# A nanobody against a Sphingomonas hemerythrin-domain protein

Our target is a hemerythrin HHE cation binding domain-containing protein from Sphingomonas palmae, possibly just one domain of it: MHDDHDRVHSLVAALRDQLGSDGPACAVTFARLRWSLTSDLLRHMALERLLLSRLQNTRDLRERCDQDERTFREHVARWPACAMQTRWHEYRSEFTAVLRLIEARLQFEQARRLTAAAPVGEVQRRSA

Our starting binder is a nanobody of 112 residues: EVQLVESGGGLVQAGGSLRLSCVASGIDFELSNLAWYRQPPGNERDWVATILVGIKTYADSVKGRFTVSRDNAKNTLYLQMNSLEPEDTATYYCWDKDLKIWGQGTLVTVSS

Predicted structure:
């Protein structure tokens, strides 16, 4: 779970570095990073959904996960290589928004874990 | 100050069409992650559609009948609703997912 966050975050950063104004910095590297992001992110979201399905009062969190996944899958479906090459500026604008969505998702997940893992300080004496 | 204001709701007969608008102010509208939700009378809000740049996604219950779109020049989000059914009766809200801001809602009533 935690390794997934670091890996996806690193892929997002590397993909941002590849987004040039008129094309990727290196087409082969960009293609590999896109594939890795797609694979790792979809796996991460599937695991998160499974975890949330086992917890109470997570309807809103599960809906948010489903919406983010649908958005990402739709983005991938819209942009085969030929479309990306012929409409790079449109693709770059959309993919930049998708990368921001992914980062916001990871930040939200991390904030939730910190809140869940940090019990009320005065109750730490339960172990005594 | 960020505001979302819905309009275009009303009474329509089953099978009819209606277009809702949501005018946004105070946001970077072109890159905003925006959604339509609806709340049927006495029920929870349900997701309807999301738009992010050119990416459009829909709940299964409205796919093929509803279309989300936007006009960046007017800072306006649209929901085109076709083939309306009585089950589509609800207050419709626009939502900014990143800022977590709702509009005030617009009521749609579909009569048989």
């Amino acid at each position: 779970m935690h390794d997934d966050h670091d890996r996806v975050h690193s892929l997002v950063a590397a993909l941002r570095d590849q987004l040039g104004s008129d094309g990727p910095a290196c087409a082969v590297t960009f293609a590999r990073l896109r594939w890795s992001l797609t694979s790792d992110l979809l796996r991460h979201m599937a695991l998160e959904r499974l975890l949330l399905s086992r917890l109470q009062n997570t309807r809103d969190l599960r809906e948010r996960c489903d919406q983010d996944e649908r958005t990402f899958r739709e983005h991938v479906a819209r942009w085969p290589a030929c479309a990306m090459q012929t409409r790079w500026h449109e693709y770059r604008s959309e993919f930049t928004a998708v990368l921001r969505l992914i980062e916001a998702r990871l930040q939200f997940e991390q904030a939730r874990r910190l809140t869940a893992a940090a019990p009320v300080g005065e109750v730490q004496r339960r172990s005594a | 100050e960020v505001q979302l204001v819905e309009s275009g709701g009303g009474l329509v007969q089953a099978g009819g069409s209606l277009r809702l608008s949501c005018v946004a102010s105070g946001i970077d509208f072109e890159l905003s992650n925006l959604a339509w939700y609806r709340q049927p009378p006495g029920n929870e809000r349900d997701w309807v559609a999301t738009i992010l740049v050119g990416i459009k996604t829909y709940a299964d219950s409205v796919k093929g009948r509803f279309t989300v779109s936007r006009d960046n020049a007017k800072n306006t989000l649209y929901l085109q609703m076709n083939s309306l059914e009585p089950e589509d009766t609800a207050t419709y809200y626009c939502w900014d997912k990143d800022l977590k801001i709702w509009g005030q809602g617009t009521l749609v009533t579909v009569s048989s």

Residues are numbered sequentially along each chain, without an antibody numbering scheme. Every structure and binding outcome here is a computer prediction, and nothing is measured.

The site is helical, spanning the target's R59 to R78 and S93 to L101. The binder's framework covers one part: E44 and D46 form salt bridges with target R59, D60 forms one with R70, Y37 hydrogen-bonds to Q67, and W47 rests against Q67 and R70. CDR2 lies across the neighbouring surface, while K97 of CDR3 reaches the target's Q67 and D68.

We compare each mutant with the baseline, the best design so far, beginning with this one.

## G54Q + I55T

For G54Q + I55T, the call is much weaker predicted binding. In the baseline, the backbone of G54 hydrogen-bonds to target R78, and I55 nestles among the target's T71, E74, H75 and E94. The mutant cannot be placed reliably, so we have no new contacts to read. Glutamine adds bulk to CDR2 and threonine removes nonpolar surface, and either could matter.

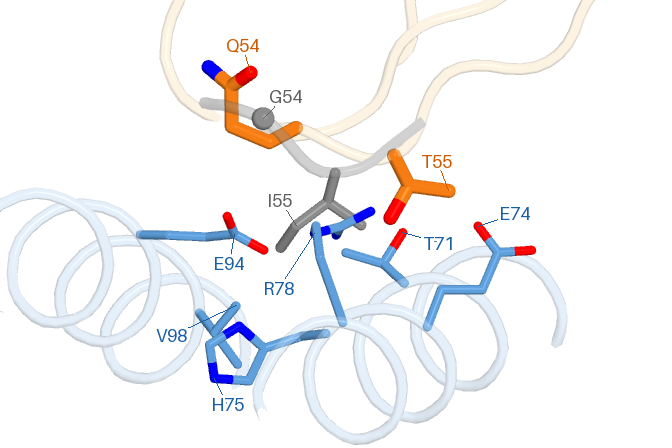
G54Q + I55T beside target T71, E74, H75, R78 and E94, with old side chains gray, new ones orange and target residues blue. Each close-up shows one of several predicted models, with close polar atoms joined by dashes; the description keeps to bonds found in a majority of the models.

## I55D + K56T

Predicted affinity after I55D + K56T turns out far lower. Binder K56 only grazes target E74 beforehand, and the mutant finds no dependable binding position. Aspartate at 55 would bring negative charge near the target's E74 and E94, while threonine at 56 removes a positive charge. We cannot separate those effects here.

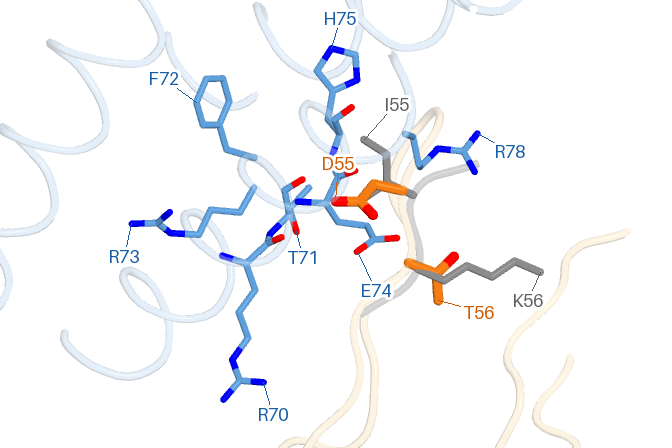
I55D + K56T laid onto the baseline pose, near target T71, E74, H75 and R78.

## L52M + V53W

The prediction classes L52M + V53W as strongly affinity-reducing. Binder L52 normally sits against the target's nonpolar A97 and L101, with V53 against E94. The mutant's placement is uncertain. Both replacements are hydrophobic, so shape may be the difficulty, although we cannot say at which position.

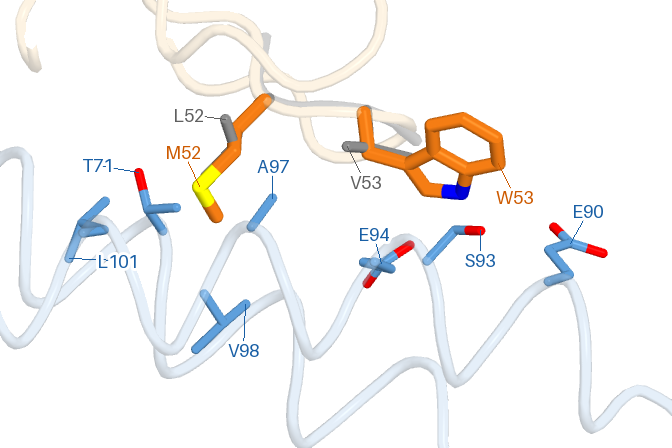
L52M + V53W with target E94, A97, V98 and L101.

## G54S + K56H

Consider G54S + K56H: predicted affinity drops sharply. The binder moves on the target. S54 merely brushes target R78 and E94, without glycine's backbone hydrogen bond, and H56 loses lysine's light touch on E74. The lost bond is a tempting explanation, but two residues change together.

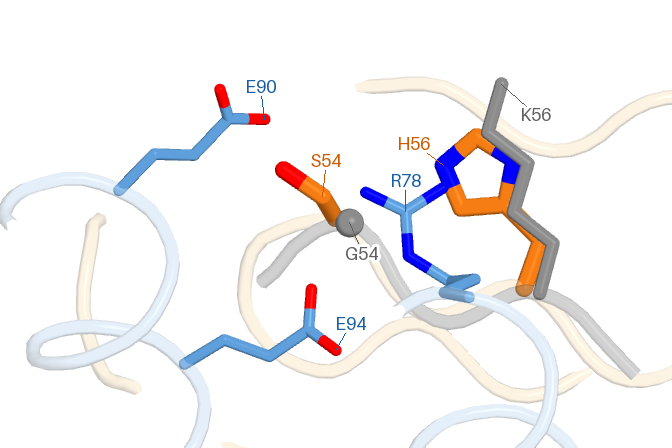
G54S + K56H with target R78, E90 and E94.

## L52R

With L52R, modelled binding deteriorates severely. No trustworthy arrangement of the complex emerges, and this time a single mutation is responsible. Leucine suits the target's A97 and L101, and a long, charged arginine is probably hard to accommodate against that nonpolar patch.

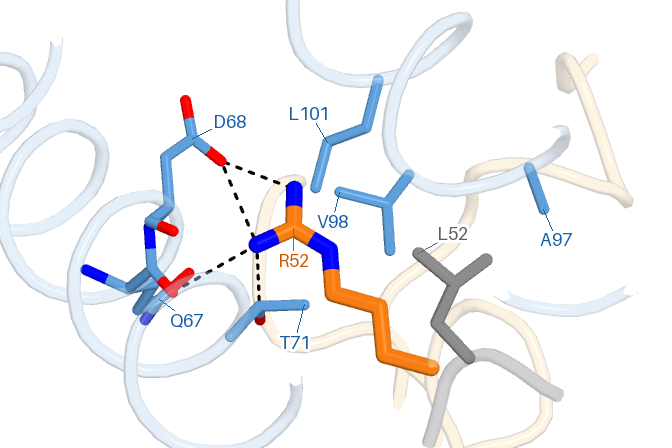
L52R with target T71, A97, V98 and L101.

## K97R + L99N

According to the prediction, K97R + L99N makes the binder better at holding the target. R97 keeps the salt bridge to target D68, gives up the hydrogen bond to Q67, and lies against R64 despite their shared charge. Arginines can stack through their flat guanidinium groups, which may help here.

Position 99 makes no lasting contact before or after, and binder L52 slips off target L101. Neither mutation can take sole credit, and both enter the baseline.

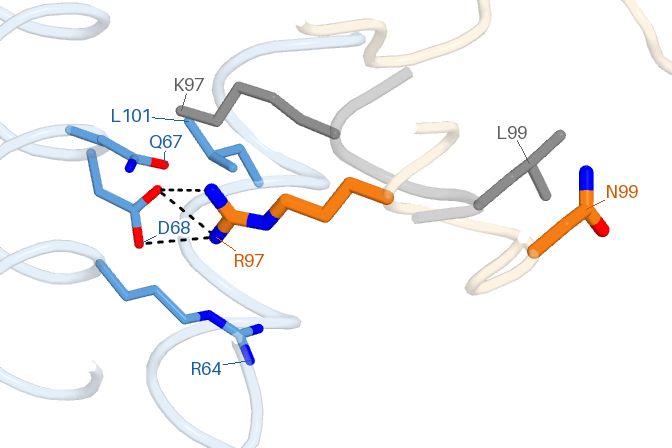
K97R + L99N with target R64, Q67, D68 and L101.

## L52P + K100Y

For L52P + K100Y, the call is a large loss in predicted binding. The binder settles differently: P52 meets target T71 in place of A97, and Y100 reaches the target's A104 and F108, where the lysine had no regular partner.

CDR1 also gains contacts, but binder Y37 loses its hydrogen bond to target Q67, and I55 leaves T71 and H75. The new contacts apparently fail to make up for the old.

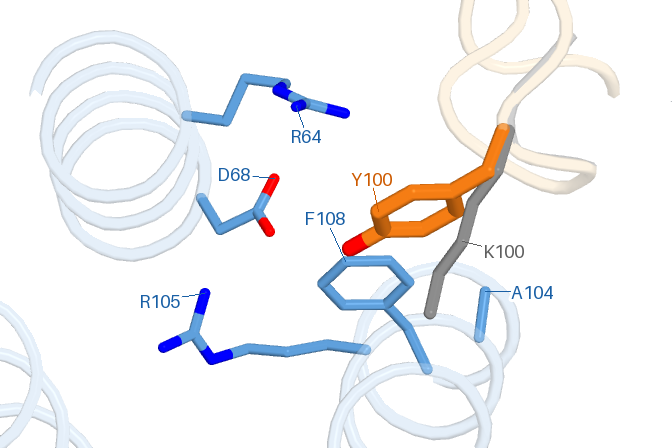
K100Y with target R64, A104 and F108, the old binder laid onto the new pose.

## T57A + R97V

Predicted affinity after T57A + R97V turns out much lower. In the baseline, T57 leans on target R70, while R97 engages R64 and D68. We get no credible pose for the mutant. Alanine offers less surface and valine cannot form a salt bridge, so both are plausible causes.

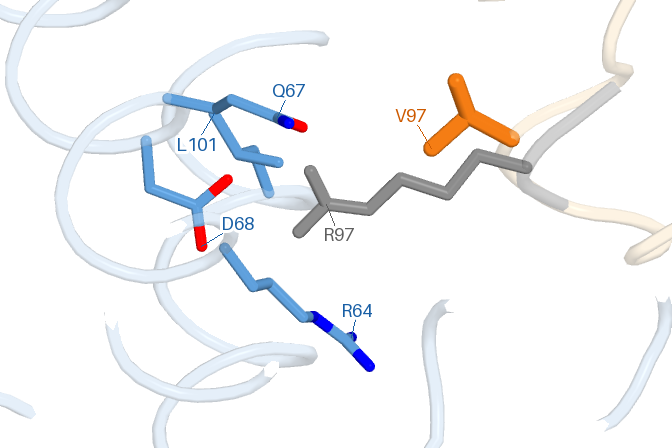
R97V laid onto the baseline pose, with target R64, Q67 and D68.

## L52Y + I55Q

L52Y + I55Q falls in the strongly affinity-reducing class, by prediction. It replaces the leucine touching target A97 and the isoleucine between T71, E74, H75 and E94, and the resulting complex is poorly defined. Tyrosine may be too bulky or glutamine too polar.

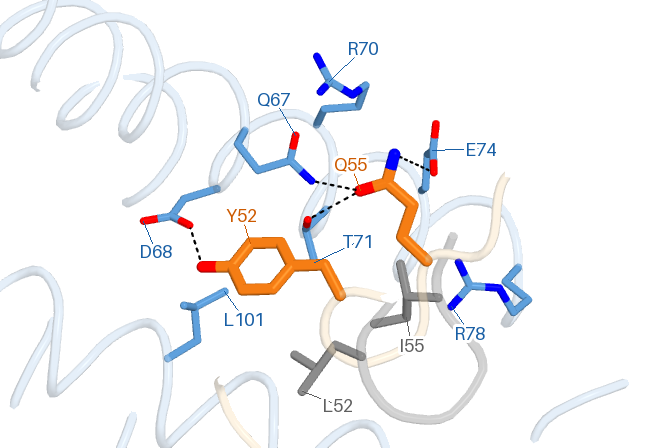
L52Y + I55Q with target T71, E74, R78 and L101.

## G54R

Now consider G54R, which lowers the predicted affinity. The binder repositions, and residue 54 leaves target R78 to lie against Q67 and form a salt bridge with D68, close to the positive R64. Binder V53 also loses target E94. A long, charged side chain seems not to fit the original arrangement, and its new salt bridge does not compensate.

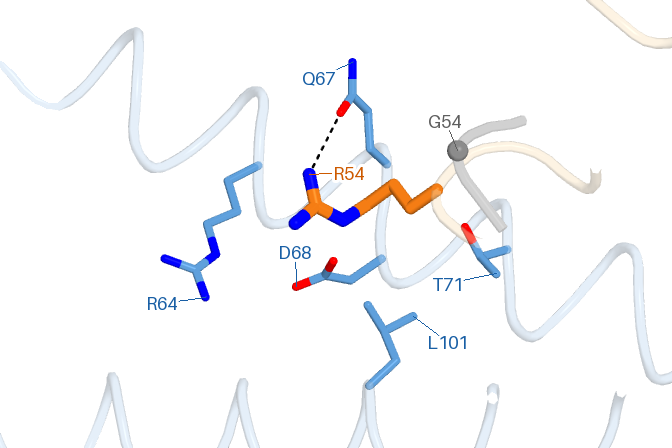
G54R with target R64, Q67 and D68, the old binder laid onto the new pose.

## I55R + R97K

With I55R + R97K, modelled binding deteriorates badly, and the binder has no reliable placement. Arginine at 55 might look attractive beside target E74 and E94, but it replaces a compact nonpolar contact and could approach R78. Lysine at 97 reaches target D68 in the starting design, which makes position 55 the likelier culprit, though this pair cannot prove it.

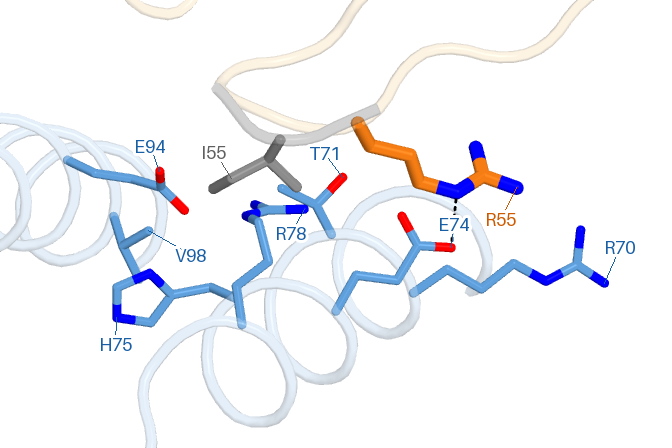
I55R with target T71, E74, H75, R78 and E94.

## L31G

The prediction has L31G making the binder better at holding the target. This CDR1 position is peripheral: leucine skims target S93, and glycine skims target R100. Meanwhile, binder L52 regains its contact with target L101. Removing the side chain may let the neighbouring CDR2 seat more comfortably. L31G joins the baseline.

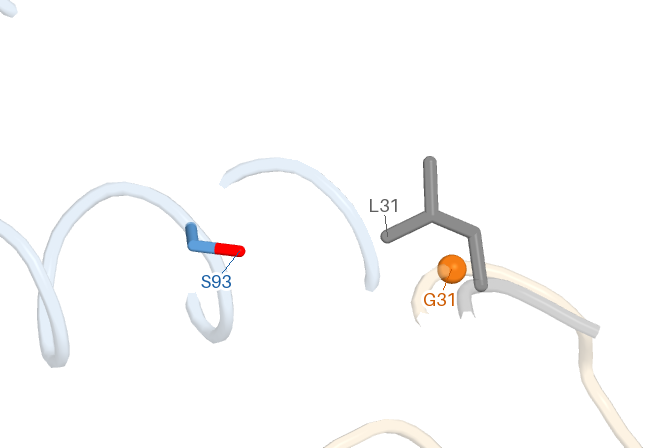
L31G beside target S93.

## N33Q + D98L

For N33Q + D98L, the call is weaker predicted binding. Q33 in CDR1 makes fuller contact with target L101 than asparagine does, and binder L52 picks up target V98. In CDR3, L98 rests against target R100, replacing aspartate's salt bridge. The added packing brings no net benefit, and we cannot assign the loss to either mutation.

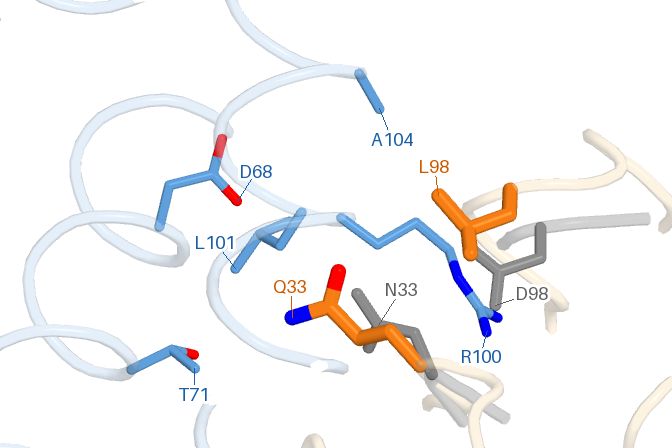
N33Q + D98L with target R100, L101 and A104.

## I55L + Y58E

Predicted affinity after I55L + Y58E turns out far lower, with no convincing pose. Leucine keeps the size of isoleucine but branches differently, which could matter against target T71 and H75. Binder Y58 hydrogen-bonds to target R70 through its backbone, which glutamate could also do, so that bond alone does not explain the result.

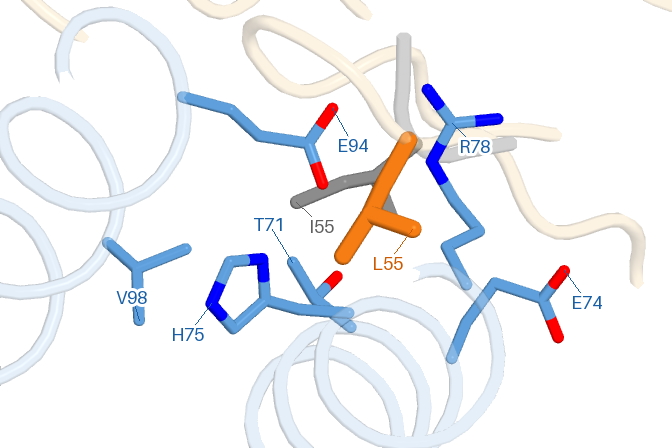
I55L laid onto the baseline pose, with target T71, E74, H75 and E94.

## F29L + D98N

The prediction classes F29L + D98N as affinity-enhancing. Position 29 in CDR1 stays off the target with either residue, and N98 gives up the salt bridge to target R100 without finding another partner. The contacts do not explain this gain, though they show that the salt bridge is dispensable in this combination. We carry both mutations into the baseline.

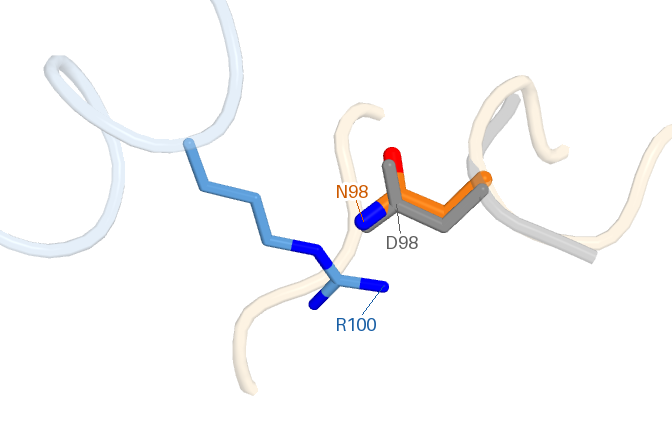
D98N beside target R100.

## G54A

Consider G54A: predicted affinity is neither appreciably raised nor lowered. Alanine only lightly touches target R78 and E94, and the backbone hydrogen bond to R78 disappears. So that bond seems optional, and there is apparently room for a methyl group. The baseline keeps glycine.

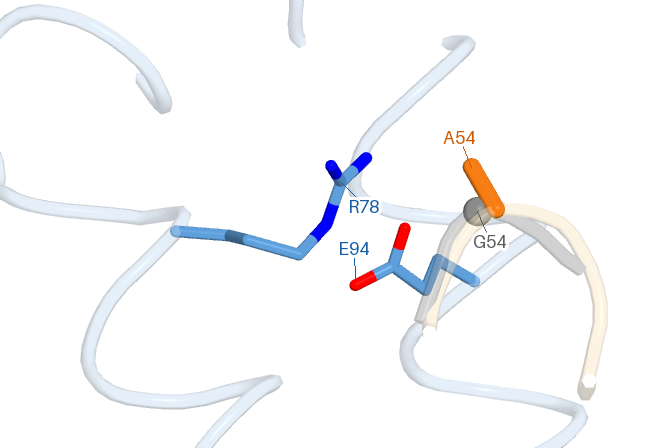
G54A with target R78 and E94.

## G54S + N98Q

With G54S + N98Q, modelled binding stays about the same, and so does our baseline. Serine, like alanine, trades the hydrogen bond for a glancing contact with target R78 and E94. Position 98 remains unengaged. Since serine is tolerated here, suspicion for the G54S + K56H loss moves toward K56H, although the baseline has changed since then.

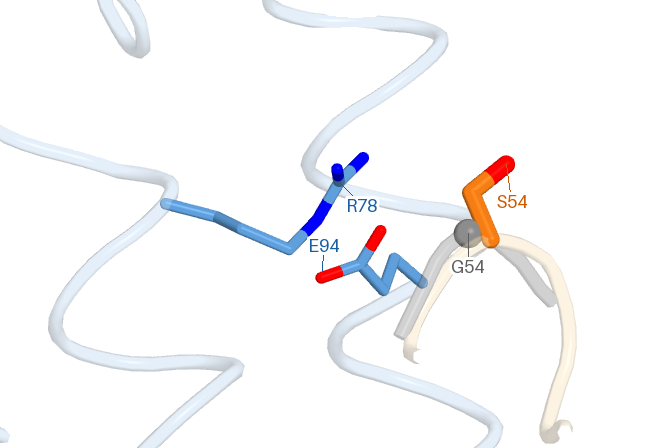
G54S with target R78 and E94.

## K56T

According to the prediction, K56T makes the binder much worse at holding the target. Lysine has only marginal contact with target E74, yet without it the complex cannot be modelled with confidence. The contacts do not account for so large an effect. Lysine may supply longer-range attraction or support the shape of CDR2, and either would fit the loss seen with K56H in a pair. K56T could also suffice to explain the I55D + K56T result.

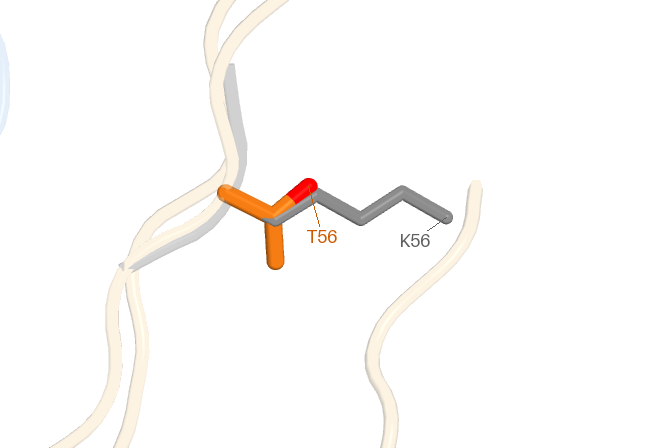
K56T laid onto the baseline pose, with no target residue close enough to draw.

## I55N

For I55N, the call is greatly weakened predicted binding. Isoleucine's contacts with target T71, E74, H75 and E94 give way to an unresolved pose. Here position 55 is changed alone. Those target residues are polar, but their carbon atoms offer a surface that isoleucine probably fits closely. The losses in pairs containing threonine, aspartate, glutamine, arginine or leucine here are consistent with a need for both its shape and its nonpolar character.

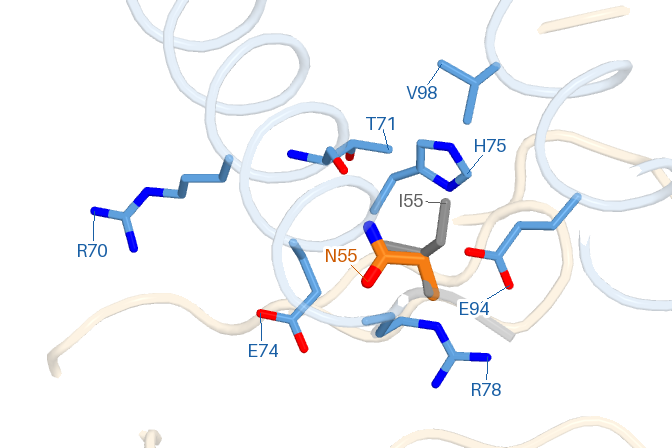
I55N laid onto the baseline pose, with target T71, E74, H75 and E94.

## What this target wants from a binder

The best design carries F29L + L31G + K97R + D98N + L99N: EVQLVESGGGLVQAGGSLRLSCVASGIDLEGSNLAWYRQPPGNERDWVATILVGIKTYADSVKGRFTVSRDNAKNTLYLQMNSLEPEDTATYYCWDRNNKIWGQGTLVTVSS

Its predicted binding is far better than at the start, and its interface is modelled with confidence. All its mutations lie in CDR1 and CDR3.

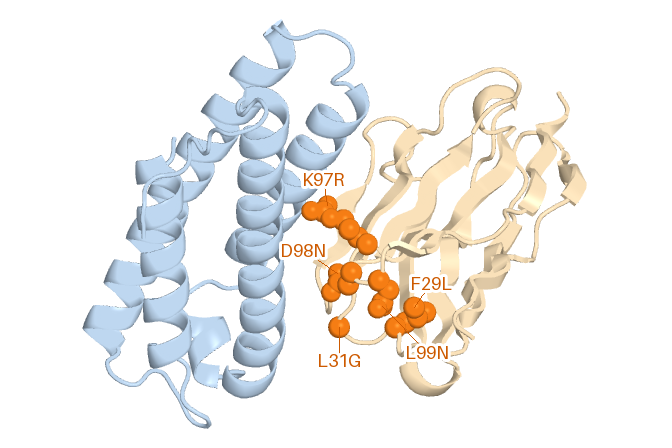
The final complex, with the target pale blue, the binder pale orange and the side chains that differ from the start as orange spheres.

The predictions favor keeping CDR2 as it is: nonpolar L52 against target A97 and L101, V53 against E94, and above all I55 among T71, E74, H75 and E94. They also favor lysine at 56, despite its faint contact, and a small residue at 54, whether glycine, alanine or serine. Binder T57 and Y58 contact target R70, but are changed only in pairs, so their individual needs remain uncertain.

The framework supplies the other side of the interface. Acidic E44 and D46 and the backbone of R45 hold target R59, D60 pairs with R70, Y37 bonds to Q67, and aromatic W47 covers E63, Q67 and R70. None of these binder residues is mutated, so we infer their value from contacts alone.

In the other loops, the predictions favor glycine at 31 and, as parts of paired mutations, arginine at 97 facing target D68 and R64, leucine at 29, and neutral amides at 98 and 99. They disfavor arginine at 52 or 54, asparagine at 55 and threonine at 56, and give us little reason to pursue new contacts that pull CDR2 out of its seat.